Fitting a minibinder to an exposed hydrophobic patch with a charged rim

The difficulty with this site is that greasy and charged groups sit side by side. Exposed leucines, valines and alanines on the target's loops, strands and helices are bordered by acidic and basic side chains, and a binder has to cover the former without burying the latter unpaired. The target is an unannotated protein from Actinomycetota, possibly one domain of it. Every structure and outcome here comes from a prediction model, and none has been measured in an assay.

Target sequence: MLKGRRMAFDYGDARIGIAISDMDGLLAVPLATVKNVLETRENELRALVAEYSPIHLYVGRPLHLSGKEGESSAKAQAFSELLKDITGIPVSLIDERLSTVSAARALKEAGRTAKQARKVIDEAAAVEILEMALNAEKAKR

Starting binder: MRREEREDEILELFRKMYEINRGFGSLFRFAWRPITRDNLEEMSEESLEEYLDQLEKFAERMEDYPDGGDRDKYLEYLKEIREIAKKLYAEEQ

Modelled complex:
């Protein structure tokens, strides 16, 4: 297994949930939530990436069961390109068709959580994206 | 103490953290699950310390939750895990 941290991102219009792995790429944990504000997001993302020095970045690509995935998928693609541009670190997209990530996102979209719990839910989605990425890395061995 | 017994202690403490109360613990369970023995055995000392640091930081960011007392117990378990982990890795070297 290649040594180094991996970082994953759940891109949302209002907030970006972020997860990080250990140095051995074994486990994913919640890291932070960044407000998706054009004027500030690049600096915040750059600072986080600089602090943890990940070797690979992962961005969730939402695919709705209803088939309405075009706009959200394009936003995830554009965000992955932004991350590559500002960090220089390899970025991969992770398809979010798995029910677990969709359940966390559905809770968030339903607006049923208190303001203080929204960060946990955003970061939980990023954790599941990262777990999928780490499992895919294990499968390539 | 044998390595396996120290691992048992660590895994049990992670299970206790997972089972802590409905408030802080239930939202934390949404974002995190306890590690397995296989994960623990594969982790380097540096990786386990970083994992514990991130769990601690995550718990500290949850201060707005109403069950602050359960967060204190959560942090106490993390402290115990760190102490056992130090012994676990010291005996390997």
């Amino acid at each position: 297994m290649l040594k180094g941290r991996r970082m994953a991102f759940d891109y949302g219009d209002a907030r970006i949930g972020i997860a990080i792995s250990d140095m051995d790429g074994l486990l994913a944990v919640p890291l932070a939530t960044v407000k998706n504000v054009l004027e500030t997001r690049e600096n915040e993302l750059r600072a986080l990436v600089a602090e943890y020095s990940p070797i690979h970045l992962y961005v969730g690509r939402p695919l709705h069961l209803s088939g309405k995935e075009g706009e959200s998928s394009a936003k995830a693609q554009a965000f992955s390109e932004l991350l590559k541009d500002i960090t220089g670190i390899p970025v991969s997209l992770i398809d979010e068709r798995l029910s677990t990530v969709s359940a966390a996102r559905a809770l968030k979209e339903a607006g049923r959580t208190a303001k203080q719990a929204r960060k946990v839910i955003d970061e939980a989605a990023a954790v599941e994206i990262l777990e999928m990425a780490l499992n895919a890395e294990k499968a390539k061995r | 103490m044998r390595r396996e017994e120290r691992e048992d202690e660590i895994l049990e403490l992670f299970r206790k953290m997972y089972e802590i109360n409905r408030g802080f613990g239930s939202l934390f369970r949404f974002a995190w699950r306890p590690i397995t023995r296989d994960n623990l055995e594969e982790m380097s000392e540096e990786s386990l310390e970083e994992y514990l640091d991130q769990l601690e930081k995550f718990a500290e960011r949850m201060e707005d939750y109403p069950d602050g007392g359960d967060r204190d117990k959560y942090l106490e378990y993390l402290k115990e895990i760190r102490e056992i982990a130090k012994k676990l890795y010291a005996e390997e070297q």

All substitutions are in the binder. Each mutant is built from the working design, meaning the best so far, and compared with it.

Changing phenylalanine 30 to arginine and phenylalanine 58 to valine lowers predicted affinity. Phe30, in the binder's second helix, lies against target Leu107, Ile121 and Ala124, while Phe58, in its fourth, covers target Pro30 and Val120. Both replacements only graze the target. Lost nonpolar burial is the likely cost, though the two cannot be separated.

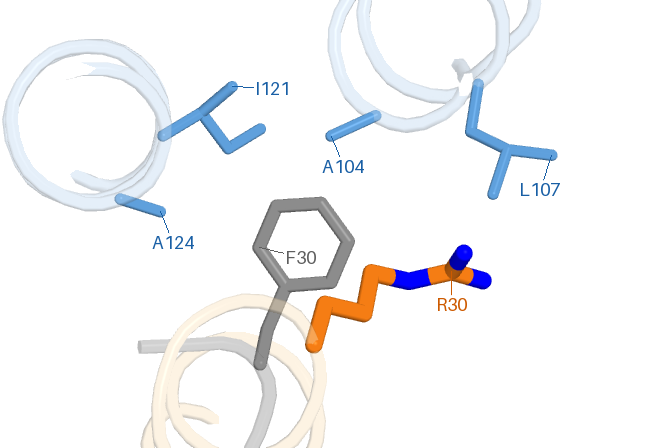
Phenylalanine 30 to arginine near target Leu107, Ile121 and Ala124, with the old side chain gray, the new one orange and target residues blue. Each close-up shows one of several predicted models, with close polar atoms joined by dashes; the discussion ignores those that don't recur across predictions.

With arginine 61 to phenylalanine, predicted affinity falls sharply. Arg61, in the fourth helix, hydrogen bonds to the backbone of target Leu31 and forms a salt bridge with target Glu123. A phenyl ring can do neither, which probably explains why the model can no longer place the binder reliably.

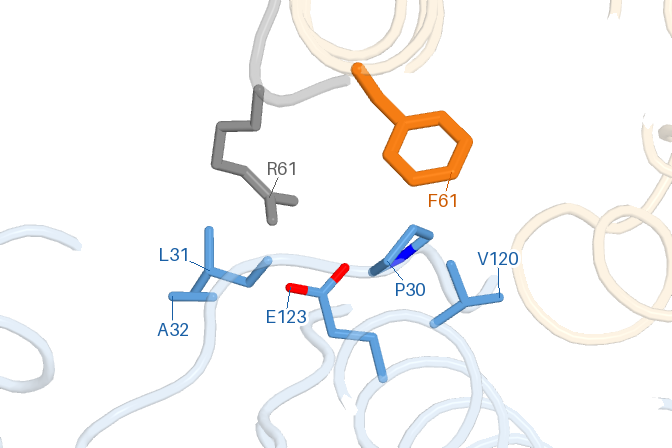
Arginine 61 to phenylalanine near target Leu31 and Glu123.

Methionine 43 to isoleucine has a positive predicted effect, and this becomes the working design. The loop residue gives up target Asp22 but stays against target Leu26 and Leu27. Elsewhere, binder Asn39 gains a hydrogen bond to target Lys138, and binder Leu55 meets target Val29. A stiffer, branched side chain may suit the leucine pair better than flexible methionine.

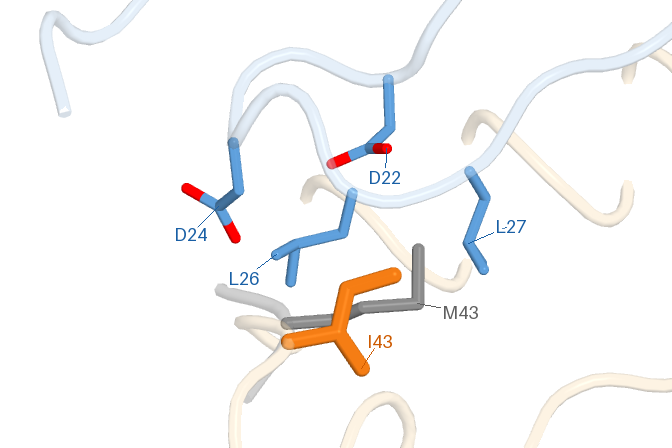
Methionine 43 to isoleucine beside target Asp22, Leu26 and Leu27.

A mutant combining arginine 22 to threonine, isoleucine 43 to phenylalanine, serine 44 to tyrosine and lysine 57 to glutamine is much less likely to bind, by the model. No trustworthy pose emerges. Binder Arg22 and Lys57 have little or no target contact to lose, so suspicion falls on the rings, which may crowd the loop where binder Ser44 hydrogen bonds to target Asp24.

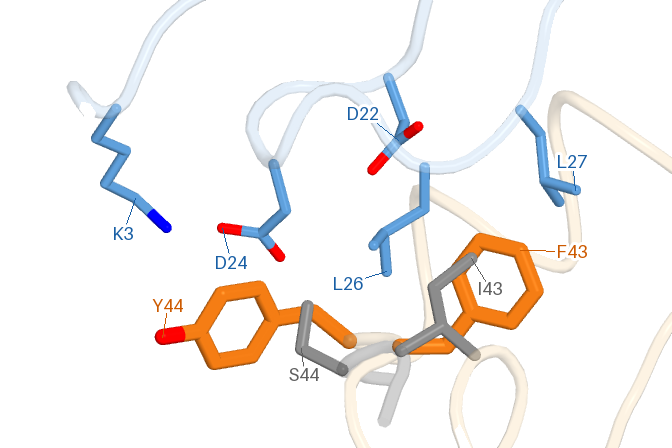
Isoleucine 43 to phenylalanine and serine 44 to tyrosine near target Asp24, Leu26 and Leu27.

For leucine 27 to phenylalanine with serine 47 to aspartate, the predicted effect is strongly negative, and the binder's placement is uncertain. Binder Leu27, in the second helix, rests on target Arg112 and Val120, where a ring may not fit. Binder Ser47, in the fourth, hydrogen bonds to target Asp22 and Asp24, which would be expected to repel another carboxylate. Either could be responsible.

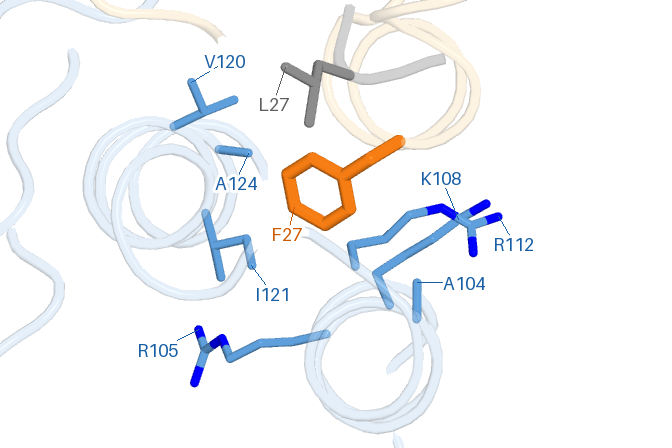
Leucine 27 to phenylalanine near target Arg112 and Val120.

Phenylalanine 30 to methionine, alanine 31 to threonine, leucine 55 to valine and phenylalanine 58 to valine together give far lower predicted affinity. Binder Met30 and Thr31 find nonpolar partners and Val58 keeps target Pro30, but Val55 hardly reaches target Val29. Binder Arg61 also loses its bond to the target backbone, so the smaller side chains may be unsettling the fourth helix.

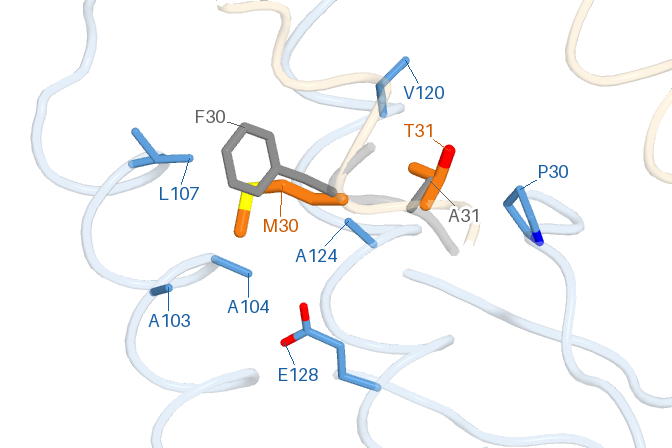
Phenylalanine 30 to methionine and alanine 31 to threonine near target Pro30, Ala103, Leu107 and Val120.

Predicted affinity falls with glutamate 42 to phenylalanine. Glu42, in the binder's third helix, leans on target Leu26 and pairs with target Arg141. The ring forfeits that salt bridge and only brushes Leu26, and binder Asn39 lets go of target Lys138. Being hydrophobic apparently does not help without a good fit.

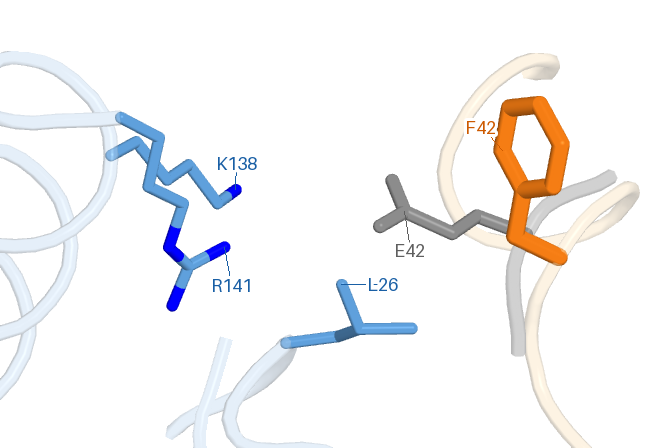
Glutamate 42 to phenylalanine near target Leu26, Lys138 and Arg141.

Leucine 27 to glutamine, alanine 31 to proline, glutamate 50 to glutamine and tyrosine 65 to alanine make the binder far less likely to bind, by the model. Binder Gln27 and Ala65 largely abandon the target contacts of their predecessors. Binder Gln50 loses the salt bridge to target Arg5 but keeps the hydrogen bond to target Met23's backbone. Proline may also distort the second helix, so the blame cannot be assigned.

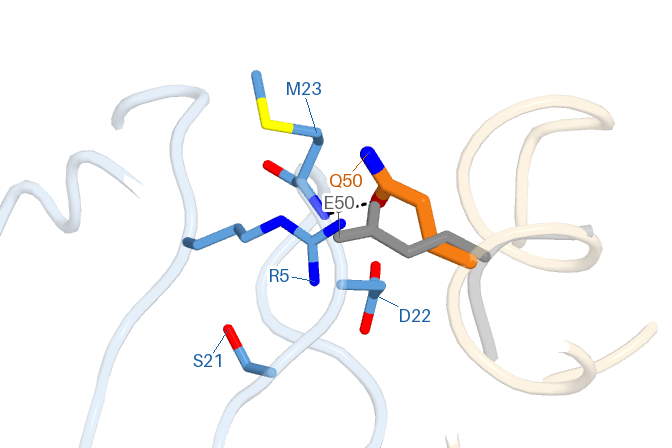
Glutamate 50 to glutamine beside target Arg5 and Met23.

Pairing phenylalanine 24 to tyrosine with isoleucine 43 to arginine brings a steep fall in predicted affinity and no dependable pose. Binder Phe24 has no stable target contact, so the likelier cause is a long, charged side chain placed against target Leu26 and Leu27. An effect of the tyrosine on the fold remains possible.

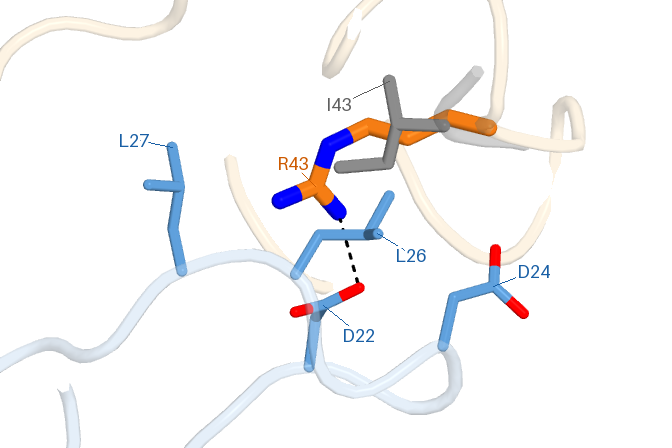
Isoleucine 43 to arginine near target Leu26 and Leu27.

With isoleucine 35 to proline, asparagine 39 to glutamine, glutamate 50 to glutamine and methionine 62 to tyrosine, predicted affinity rises, and all four are carried forward. Binder Pro35 keeps target Leu27, while Gln39 trades a hydrogen bond to target Lys138 for one to target Leu26's backbone. Binder Tyr62, in the fourth helix, keeps target Gln116 and Val120, adds Lys119 and hydrogen bonds to Glu123. A hydroxyl-tipped ring plausibly suits this mixed surface, but no single substitution can take the credit. The Arg5 salt bridge, lost again with Gln50, appears dispensable here.

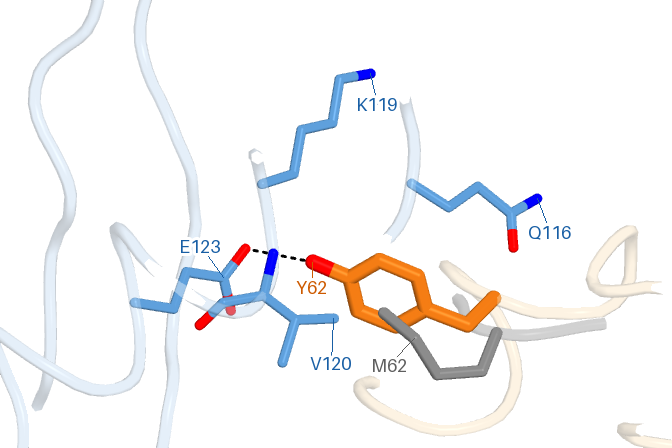
Methionine 62 to tyrosine among target Gln116, Lys119, Val120 and Glu123.

Glutamate 42 to leucine leaves predicted affinity about the same and is not kept. Both side chains lie against target Leu26. The glutamate has no salt bridge in this working design, so its charge may matter little.

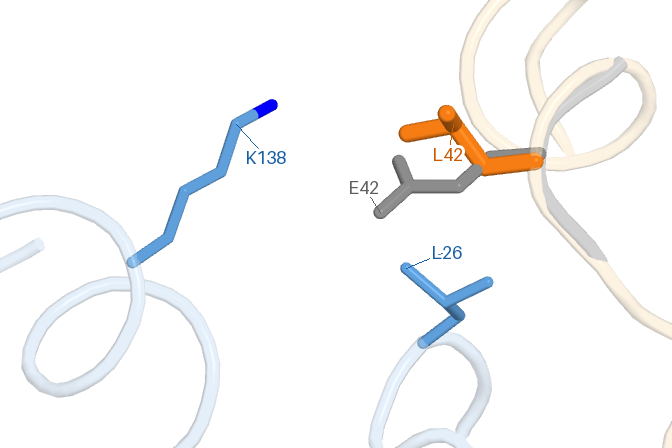
Glutamate 42 to leucine beside target Leu26.

The predicted effect of alanine 31 to phenylalanine is negative. Ala31, in the second helix, lightly touches target Pro30, Val120, Ala124 and Val127. The ring settles on Ala124, but binder Phe28 loses target Val120 and binder Arg33 loses its hydrogen bond to target Thr100. The added bulk probably displaces its neighbours.

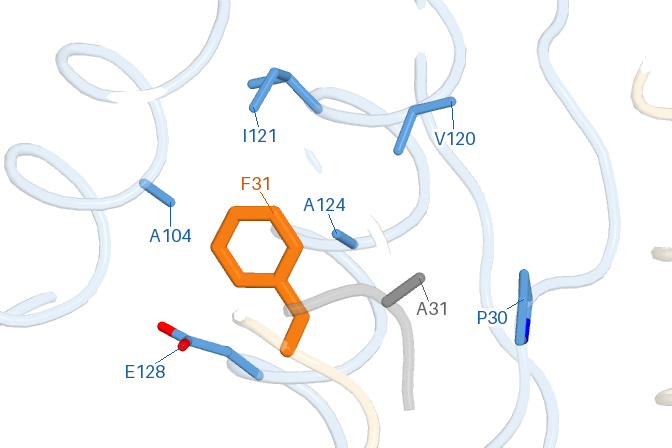
Alanine 31 to phenylalanine near target Pro30, Val120 and Ala124.

Predicted affinity is lower for leucine 27 to glutamine, proline 35 to valine, glutamate 42 to aspartate and tyrosine 65 to leucine. Binder Leu27 now sits among target Ala104, Ala117 and Ile121, and polar glutamine holds none of them. The shorter Asp42 scarcely reaches target Leu26. Those losses seem to outweigh Val35 retaining target Leu27 and Leu65 gaining target Gln116.

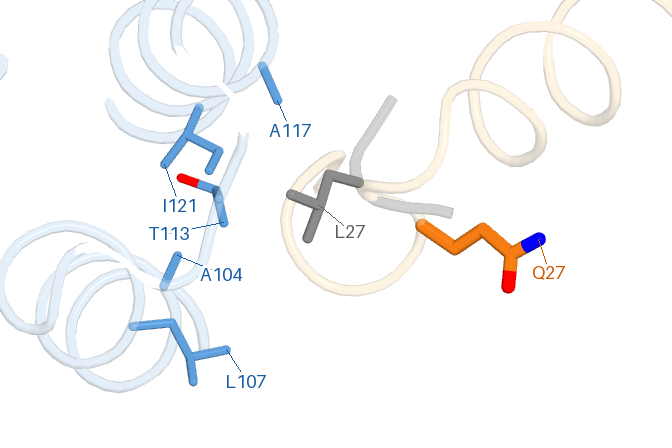
Leucine 27 to glutamine near target Ala104, Ala117 and Ile121.

Alanine 31 to glycine plus glutamate 42 to glycine makes predicted affinity fall a long way. Binder Gly42 all but loses target Leu26, and neighbours of Gly31 slip off target Val120, Ile121 and Thr100. Glycine may loosen both helices, since the direct losses look modest for so large a drop.

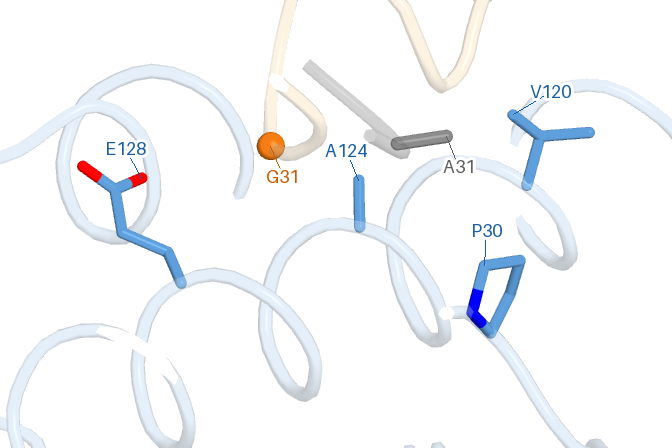
Alanine 31 to glycine near target Pro30, Val120 and Ala124.

The mutant with alanine 31 to leucine and phenylalanine 58 to serine is less likely to bind, by the model. Binder Leu31 engages target Pro30, Val120, Glu123 and Ala124, while Ser58 swaps ring packing on target Pro30 for a hydrogen bond to its backbone. Binder Arg33 again loses target Thr100. Crowding, the missing ring or both could explain it.

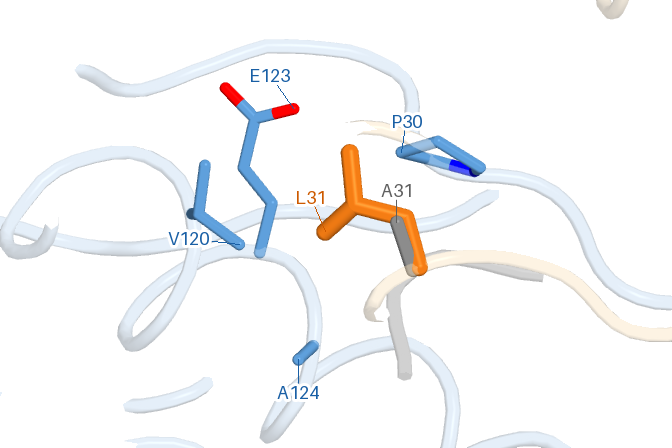
Alanine 31 to leucine near target Pro30, Val120, Glu123 and Ala124.

Serine 47 to glycine with glutamine 54 to glycine gives higher predicted affinity, and both are kept. These fourth-helix positions surrender Ser47's hydrogen bonds around target Asp22 and Asp24, and Gln54's contacts with target Ile20, Val29 and Tyr52. In exchange, binder Ile43 reaches both aspartates and binder Glu46 meets target Met23. The helix may be seating closer, though the contacts only partly explain the gain.

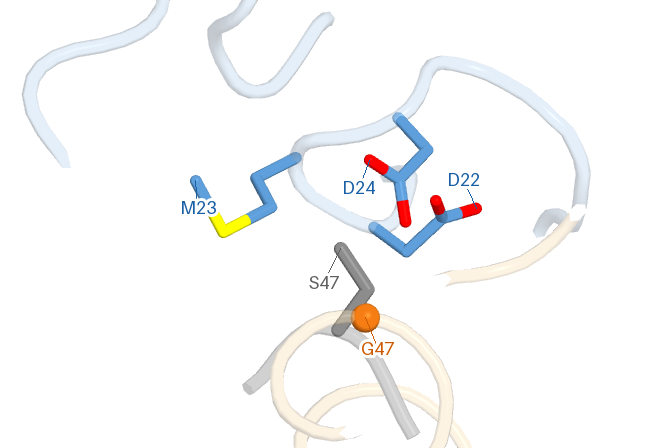
Serine 47 to glycine beside target Asp22, Met23 and Asp24.

That mutant is the best overall, with far higher predicted affinity than the start and a confidently modelled interface. It carries Pro35, Gln39, Ile43, Gly47, Gln50, Gly54 and Tyr62.

Final binder: MRREEREDEILELFRKMYEINRGFGSLFRFAWRPPTRDQLEEISEEGLEQYLDGLEKFAERYEDYPDGGDRDKYLEYLKEIREIAKKLYAEEQ

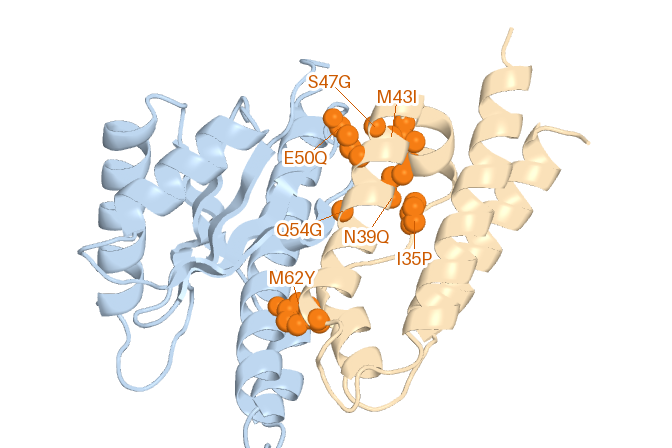
The final complex, with the target pale blue, the binder pale orange and side chains that differ from the start as orange spheres.

The predictions favor nonpolar cover on three parts of this target. Its Leu26 and Leu27 take binder Ile43 and Pro35, with Glu42 or leucine alongside. Its Val29 and Pro30 take binder Tyr51, Leu55 and Phe58, and its helical face around Ala104, Ala117, Val120 and Ala124 takes binder Leu27, Phe30 and a small Ala31. At the rim, they favor binder Arg61 and Tyr62 bonding to target Glu123, Ser44 to target Asp24, and Gln39 and Gln50 to the target backbone, with glycines at binder positions 47 and 54, tested only as a pair.

They argue against phenylalanine at binder positions 31, 42 and 61. Less certainly, because these came in combinations, avoid polar residues at 27 and 30, a ring or a charge at 43, an acid at 47, a smaller residue at 58, and glycines at 31 and 42.